The target is deoxyribose-phosphate aldolase from Ureaplasma parvum serovar 3.

Target sequence: MNKYNIYVDHTLLKADASLEEIHKLCEEAEENEFYSVCINPCFVKVAKHYLLETSVKICTVIGFPLGANTIETKVFETKNAIDLGADEIDMVININQLINGNREYCLNEINQIKEVCGDKILKVIVETAFLNREQKEFAAKIILESNADFIKTSTGFAKEGAKLEDIILWKRILGDVKQIKASGGIKNFEDFKSFIEAGATRIGTSSAIKILNNH

Starting minibinder: SNVSPEMIRIMRVFALNLSRAQHRAREAHESGEDTEEEFQAKKRKRAERRKRFIKSLDTDDERAMFLEVEAAARVEVAAEWVATGGKIN

The predicted pose of the binder on its target:
């Protein structure tokens, strides 16, 4: 078993994902002992059936991919996903509020969603493709001050995904207080390994079997 | 029956894939690709998955429906295997 498998959130988030593809995703995650599957909310209960009594966690997305839902709607989505069996929540921050520097809004949004999560992991997608360096620093400081557990780079739906320089920047700001998930466009072992070495403790990818079969 | 159509689709996907995996494991063993030990390990894993899936069901009606869906899936996959010359996923 590859030592890197425990870093993997095995991901399928396309709009037209089939039940057959979700079943395959779950089997692959179990066989490879990946940390989780990362799936759309409508598949959380299905994954619960397929993964019962396995070590594989169920991660789902909230406010995805635009982050544009109201706080109340994201809170409801989170509660519903947890009731269906989600173990971890990846929310998309309100990107407009982040870009405009609205610190109180961003903290309030994150903390209300984390309140619903309780002791379950909350990761906050900031969509680095839309952010300049100053805004990436601001995002990390927001997560540091918040009750969230992780900052996460990307939805996978923007033109760009994770960049090594962003992981390095975030590790400097966050230290060991908050964790980092790298995602979006991670398709080879060199990049996968470099993100972990820079400080990511979770990797979101749909390509993990291809990436790790060679190593 | 008292089983939702969505739950029946979930059962059907599971049962079809379980049966396909059984056919693939048999072919791998008969061709010499897998040892007897590897074949038996795959068999135990499928049996464990089946047991856990049945445990995940909430009602006796669902468990009974699964047995019906599973039986139908076995027939379907057997026909599929013959028609494709053993080239199913």

All structures and effects described here are computational predictions, and none has been confirmed by experiment.

## Variant 1: I10V, R49K, K51R

In binder helix 1, Ile10 lies against the target's Leu19, Val46 and Tyr50. In helix 2, Arg49 pairs with target Glu27, Glu30 and Glu31, while Lys51 has no steady partner. The mutations are expected to help slightly, and this variant becomes the template. Val10 keeps the same contacts, Lys49 retains only Glu27, and Arg51 reaches target Glu53. That new salt bridge may offset the lost ones, though no mutation is tested alone.

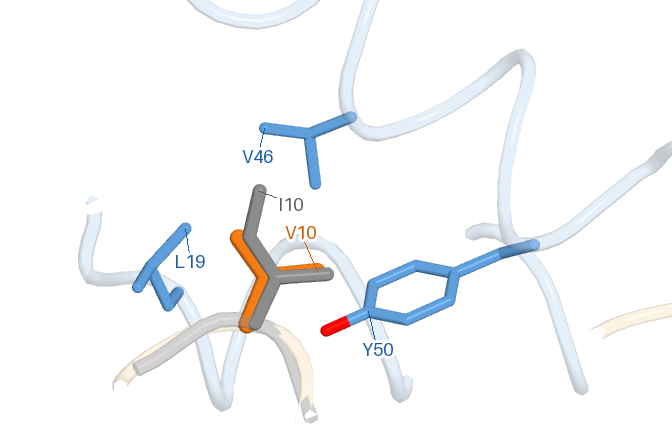
I10V beside target Leu19, Val46 and Tyr50, with the old side chain gray, the new one orange and target residues blue. Throughout, dashed lines are the polar contacts of just the one model drawn; the discussion ignores those that don't recur across predictions.

## Variant 2: F14L

Binder Phe14, in helix 1, rests on target Tyr50. Leucine is predicted to be tolerated, with no gain, so the template stands. Leu14 leans toward target His23 instead, suggesting that an aromatic ring is dispensable here.

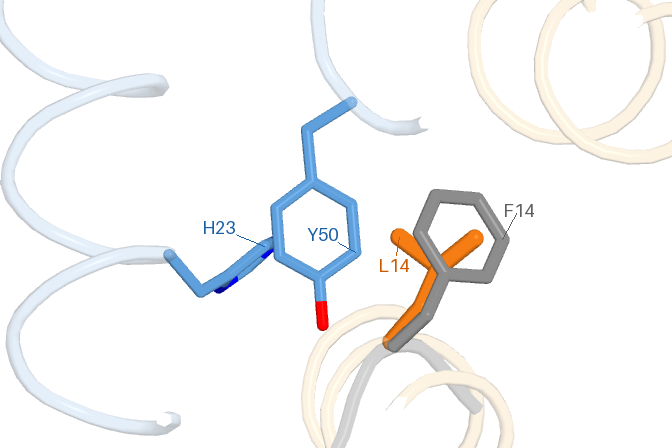
F14L with target His23 and Tyr50.

## Variant 3: F14T, R51H, R52Q

Binder Phe14 touches target Tyr50, while Arg51 and Arg52 form salt bridges to target Glu53 and Glu30, respectively. Replacing all three is predicted to be severely damaging. The binder can no longer be placed reliably, perhaps because it gives up both hydrophobic surface and positive charge facing an acidic patch.

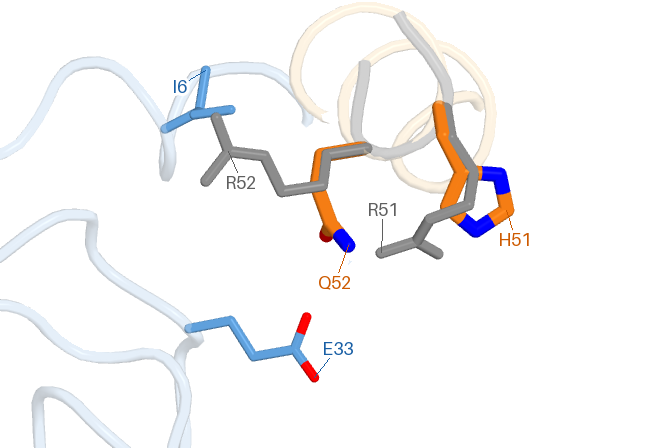
R52Q and R51H, with the old binder superposed on the new pose and target Ile6 and Glu33 drawn.

## Variant 4: F53T, K55L, S56Q

Late in binder helix 2, Phe53 covers target His49 and Tyr50, Lys55 meets target Leu52 and Glu53, and Ser56 hydrogen-bonds to His49. This set is predicted to diminish binding sharply. No dependable complex emerges, plausibly because aromatic packing, a salt bridge and a close polar contact are all disturbed.

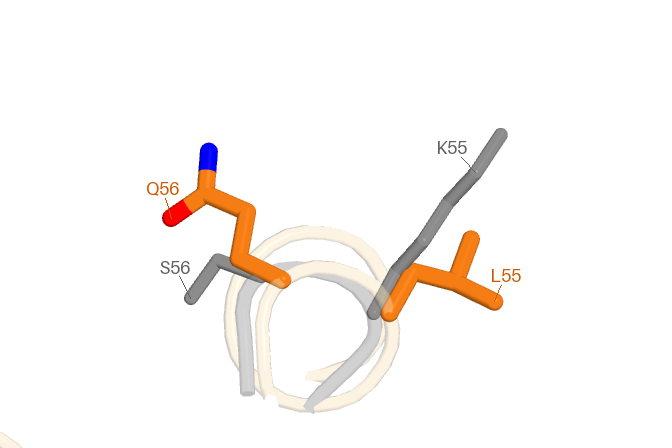
S56Q and K55L, with the old binder superposed on the new pose and no target residue near enough to draw.

## Variant 5: F14Y, N17Q, F53Y

Both binder phenylalanines contact target Tyr50, and binder Asn17 sits against target His23. These chemically conservative mutations are expected to hurt badly. The docking becomes uncertain; the added hydroxyls may be costly to bury, or the longer amide may not fit.

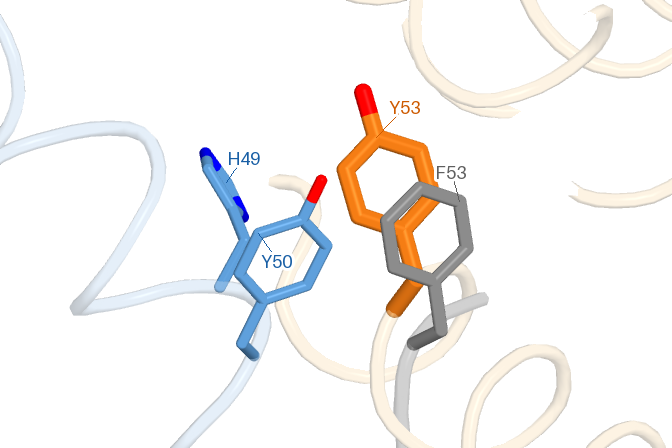
F53Y with target His49 and Tyr50.

## Variant 6: R9M, R51K, D58W

Binder Arg9, in helix 1, lies on target Leu19, while Arg51 and the loop residue Asp58 pair with target Glu53 and Lys45. The predicted effect is neutral, and the template is kept. Met9 only grazes Leu19, Lys51 loses its partner, and Trp58 lies along Lys45. Elsewhere, binder Asn17 gains hydrogen bonds to target Glu20 and His23, and binder Arg20 pairs with Glu20, so gains and losses may cancel.

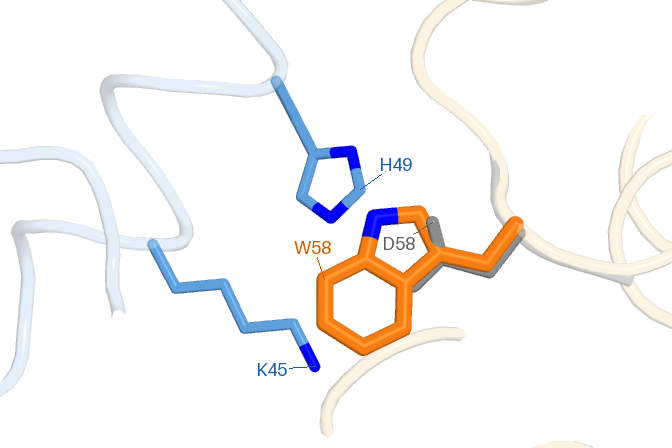
D58W with target Lys45 and His49.

## Variant 7: R9W, R52K, D58Y

Binder Arg9 and Asp58, which meet target Leu19 and Lys45, now change along with Arg52, the partner of target Glu30 and Glu53. The combination is predicted to be very damaging and leaves no trustworthy pose. Lysine may be a poor substitute for arginine's broad charged group at position 52, but either new aromatic could also be responsible.

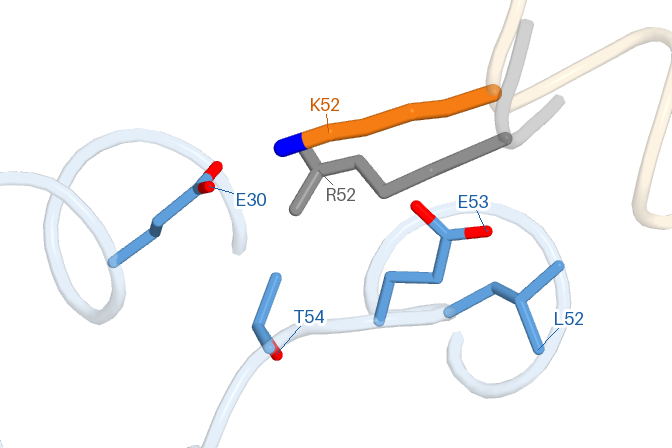
R52K with target Glu30, Leu52, Glu53 and Thr54.

## Variant 8: K45R

The binder's own Lys45, in helix 2, has no lasting contact with the target. Arginine is predicted to make little difference and is not retained. It finds no steady partner either, which probably explains the result.

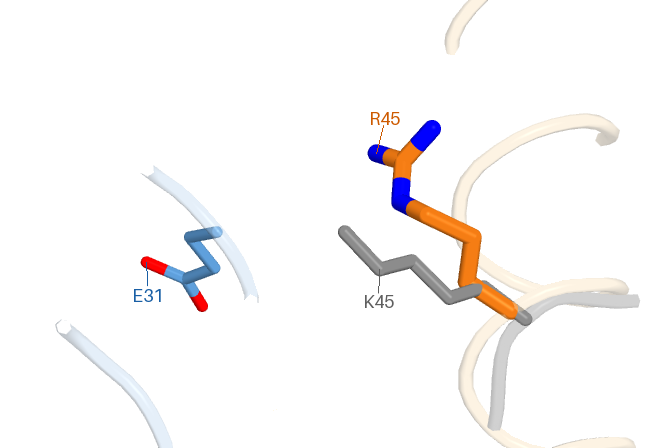
K45R with target Glu31.

## Variant 9: R9A

This mutation trims binder Arg9, which lies against target Leu19. It is predicted to boost binding, and Ala9 joins the template. Alanine hardly reaches Leu19, but binder Asn17 gains a hydrogen bond to target His23. Removing a long, charged side chain beside a hydrophobic residue may let helix 1 settle better.

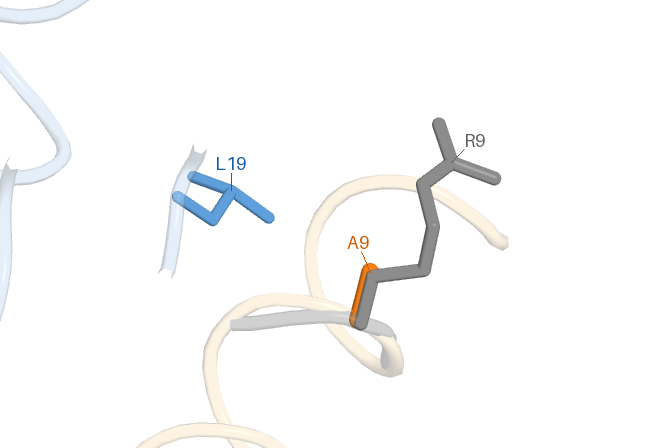
R9A with target Leu19.

## Variant 10: M7N, K49R, D58S

Met7 of binder helix 1 touches target His49, while binder Lys49 and Asp58 pair with target Glu27 and Lys45. Together the mutations are expected to hurt greatly, and the binder's placement becomes unreliable. The starting design accommodates Arg49, so suspicion falls more on the loss of methionine packing or of the loop's charge.

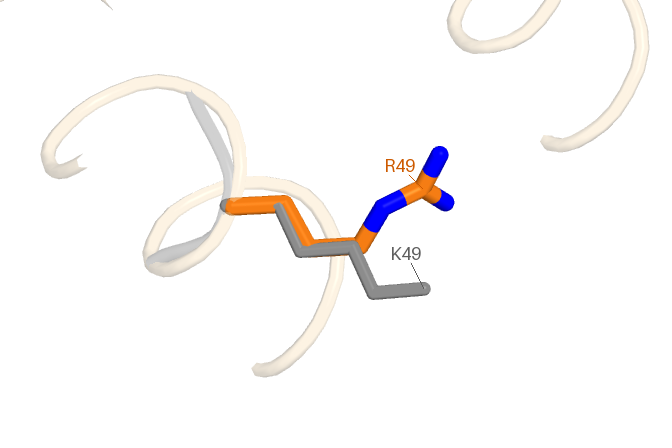
K49R, with the old binder superposed on the new pose and no target residue within drawing range.

## Variant 11: M7T, V10Y, V13R

Along binder helix 1, Met7 meets target His49, Val10 sits among target Leu19, Val46 and Tyr50, and Val13 contacts target Leu19, Glu20 and His23. Predicted binding is greatly diminished. There is no credible pose to inspect, but tyrosine and arginine are probably too large for sites that hold valines.

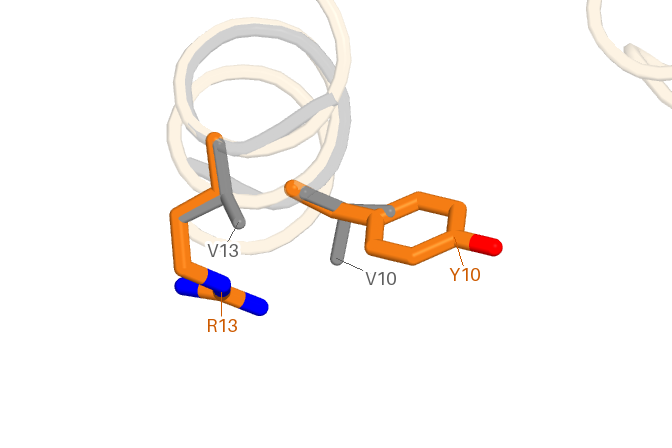
V10Y and V13R, with the old binder superposed on the new pose and no target residue close enough to show.

## Variant 12: V10L, H23A, E48R

Binder Val10 occupies the hydrophobic patch around target Val46. The binder's His23 has no steady contact, and its Glu48 sits near the like-charged target Glu53. This variant is predicted to be damaging. Leu10 trades target Leu19 for His49, while Ala23 and Arg48 find no partners. Binder Asn17 loses its hydrogen bond to target His23, and binder Arg51 and Arg52 let go of Glu53. Leucine's different branching may shift the helices, although its effect is not isolated.

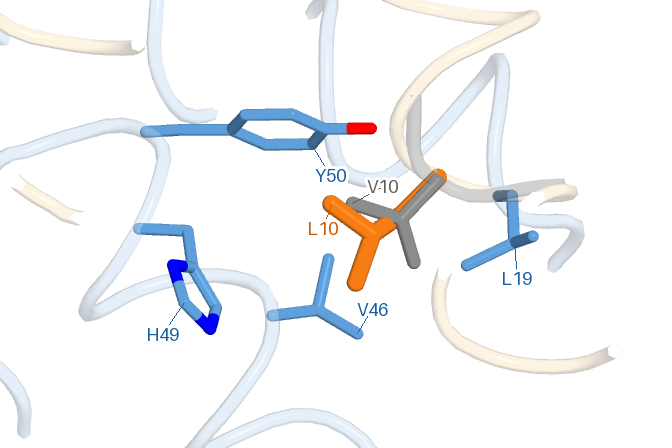
V10L with target Leu19, Val46, His49 and Tyr50.

## Variant 13: V10M, V13I, S56Y

Binder Val10 and Val13 both touch target Leu19, and Ser56 nestles against target His49 and Leu52. Enlarging all three is expected to hurt severely. The complex is no longer well defined, which suggests that at least one site has little room to spare.

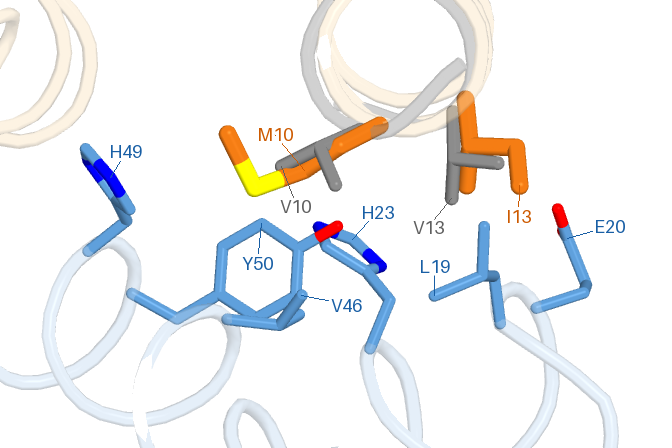
V10M and V13I with target Leu19, Glu20, His23, Val46, His49 and Tyr50.

## Variant 14: E27A, R46Y, L57F

The binder's Glu27 in helix 1 and Arg46 in helix 2 make no steady target contact, and its loop residue Leu57 only brushes target His49. The trio is predicted to be advantageous and enters the template. The new side chains engage the target no more than the old ones, but binder Lys45 and Lys49 gain salt bridges to target Glu31 and Glu30. The benefit may be indirect; contacts at the mutated sites do not explain it.

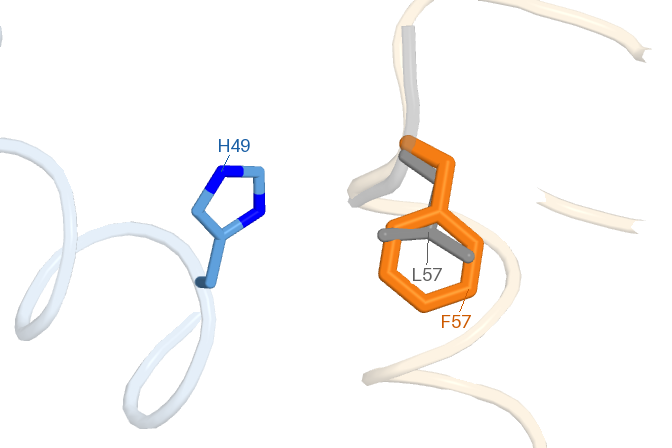
L57F with target His49.

## Variant 15: N17S, D58E, M65K

Binder Asn17 hydrogen-bonds to target Glu20 and His23, Asp58 now just skims target Lys45, and Met65 in helix 3 has no steady partner. These mutations are predicted to be tolerated without benefit, leaving the template unchanged. Ser17 only grazes target His23 and Glu27, Glu58 stays marginal, and Lys65 is unengaged. The asparagine's hydrogen bonds thus seem dispensable in this setting.

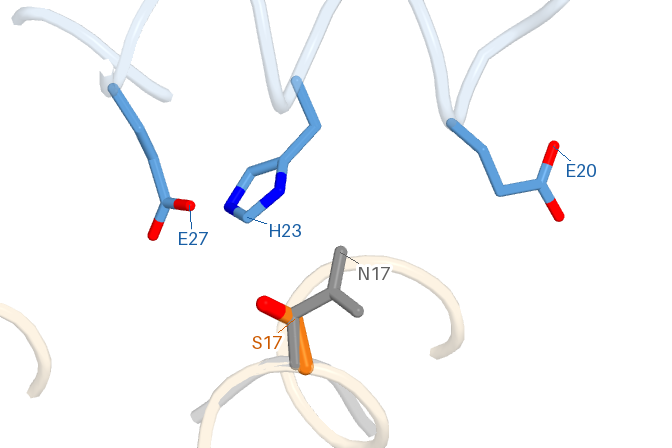
N17S with target Glu20, His23 and Glu27.

## Variant 16: D58E

Binder Asp58, only loosely in touch with target Lys45, is now lengthened on its own. Predicted binding is essentially unchanged, and the template stays. Glu58 does form a salt bridge with that lysine, but a charge pair on a loop may add little when water competes for both partners.

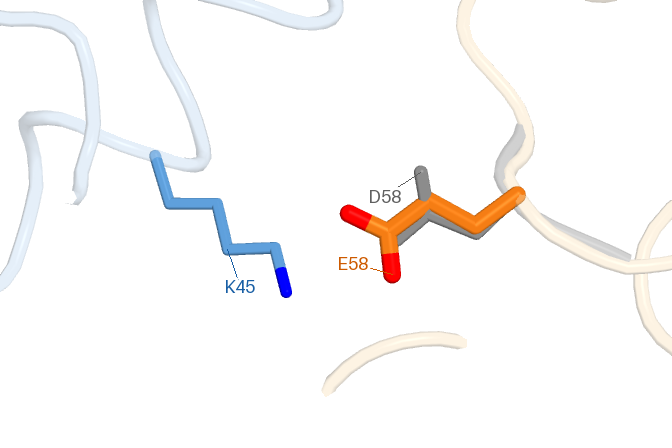
D58E with target Lys45.

## What the predictions favor

The best design is variant 14, which carries R9A, I10V, E27A, R46Y, R49K, K51R and L57F and is predicted to bind far better than the start.

Final sequence: SNVSPEMIAVMRVFALNLSRAQHRARAAHESGEDTEEEFQAKKRKYAEKRRRFIKSFDTDDERAMFLEVEAAARVEVAAEWVATGGKIN

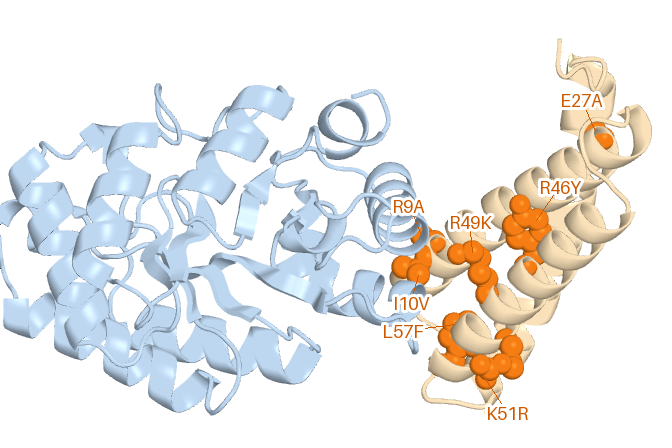
The final complex, with the target pale blue, the binder pale orange and side chains that differ from the start as orange spheres.

The predictions favor compact hydrophobic residues at binder positions 10 and 13, facing the target surface formed by Leu19, His23, Val46 and Tyr50. Binder Met7, Phe14 and Phe53 cover target His49 and Tyr50, with leucine acceptable at 14, and the small Ser56 supplies a hydrogen bond. At binder position 9, alanine is preferred to arginine, the only gain traced to a single mutation.

Helix 2 is best kept positive, with binder Lys45, Lys49, Arg51, Arg52 and Lys55 facing target Glu30, Glu31 and Glu53. Binder positions 17 and 58 allow some variation. The predictions disfavor combinations that add bulk at 10, 13 or 56, make 7, 14 or 53 more polar, or replace Arg52, although each of these warnings rests on several mutations made together.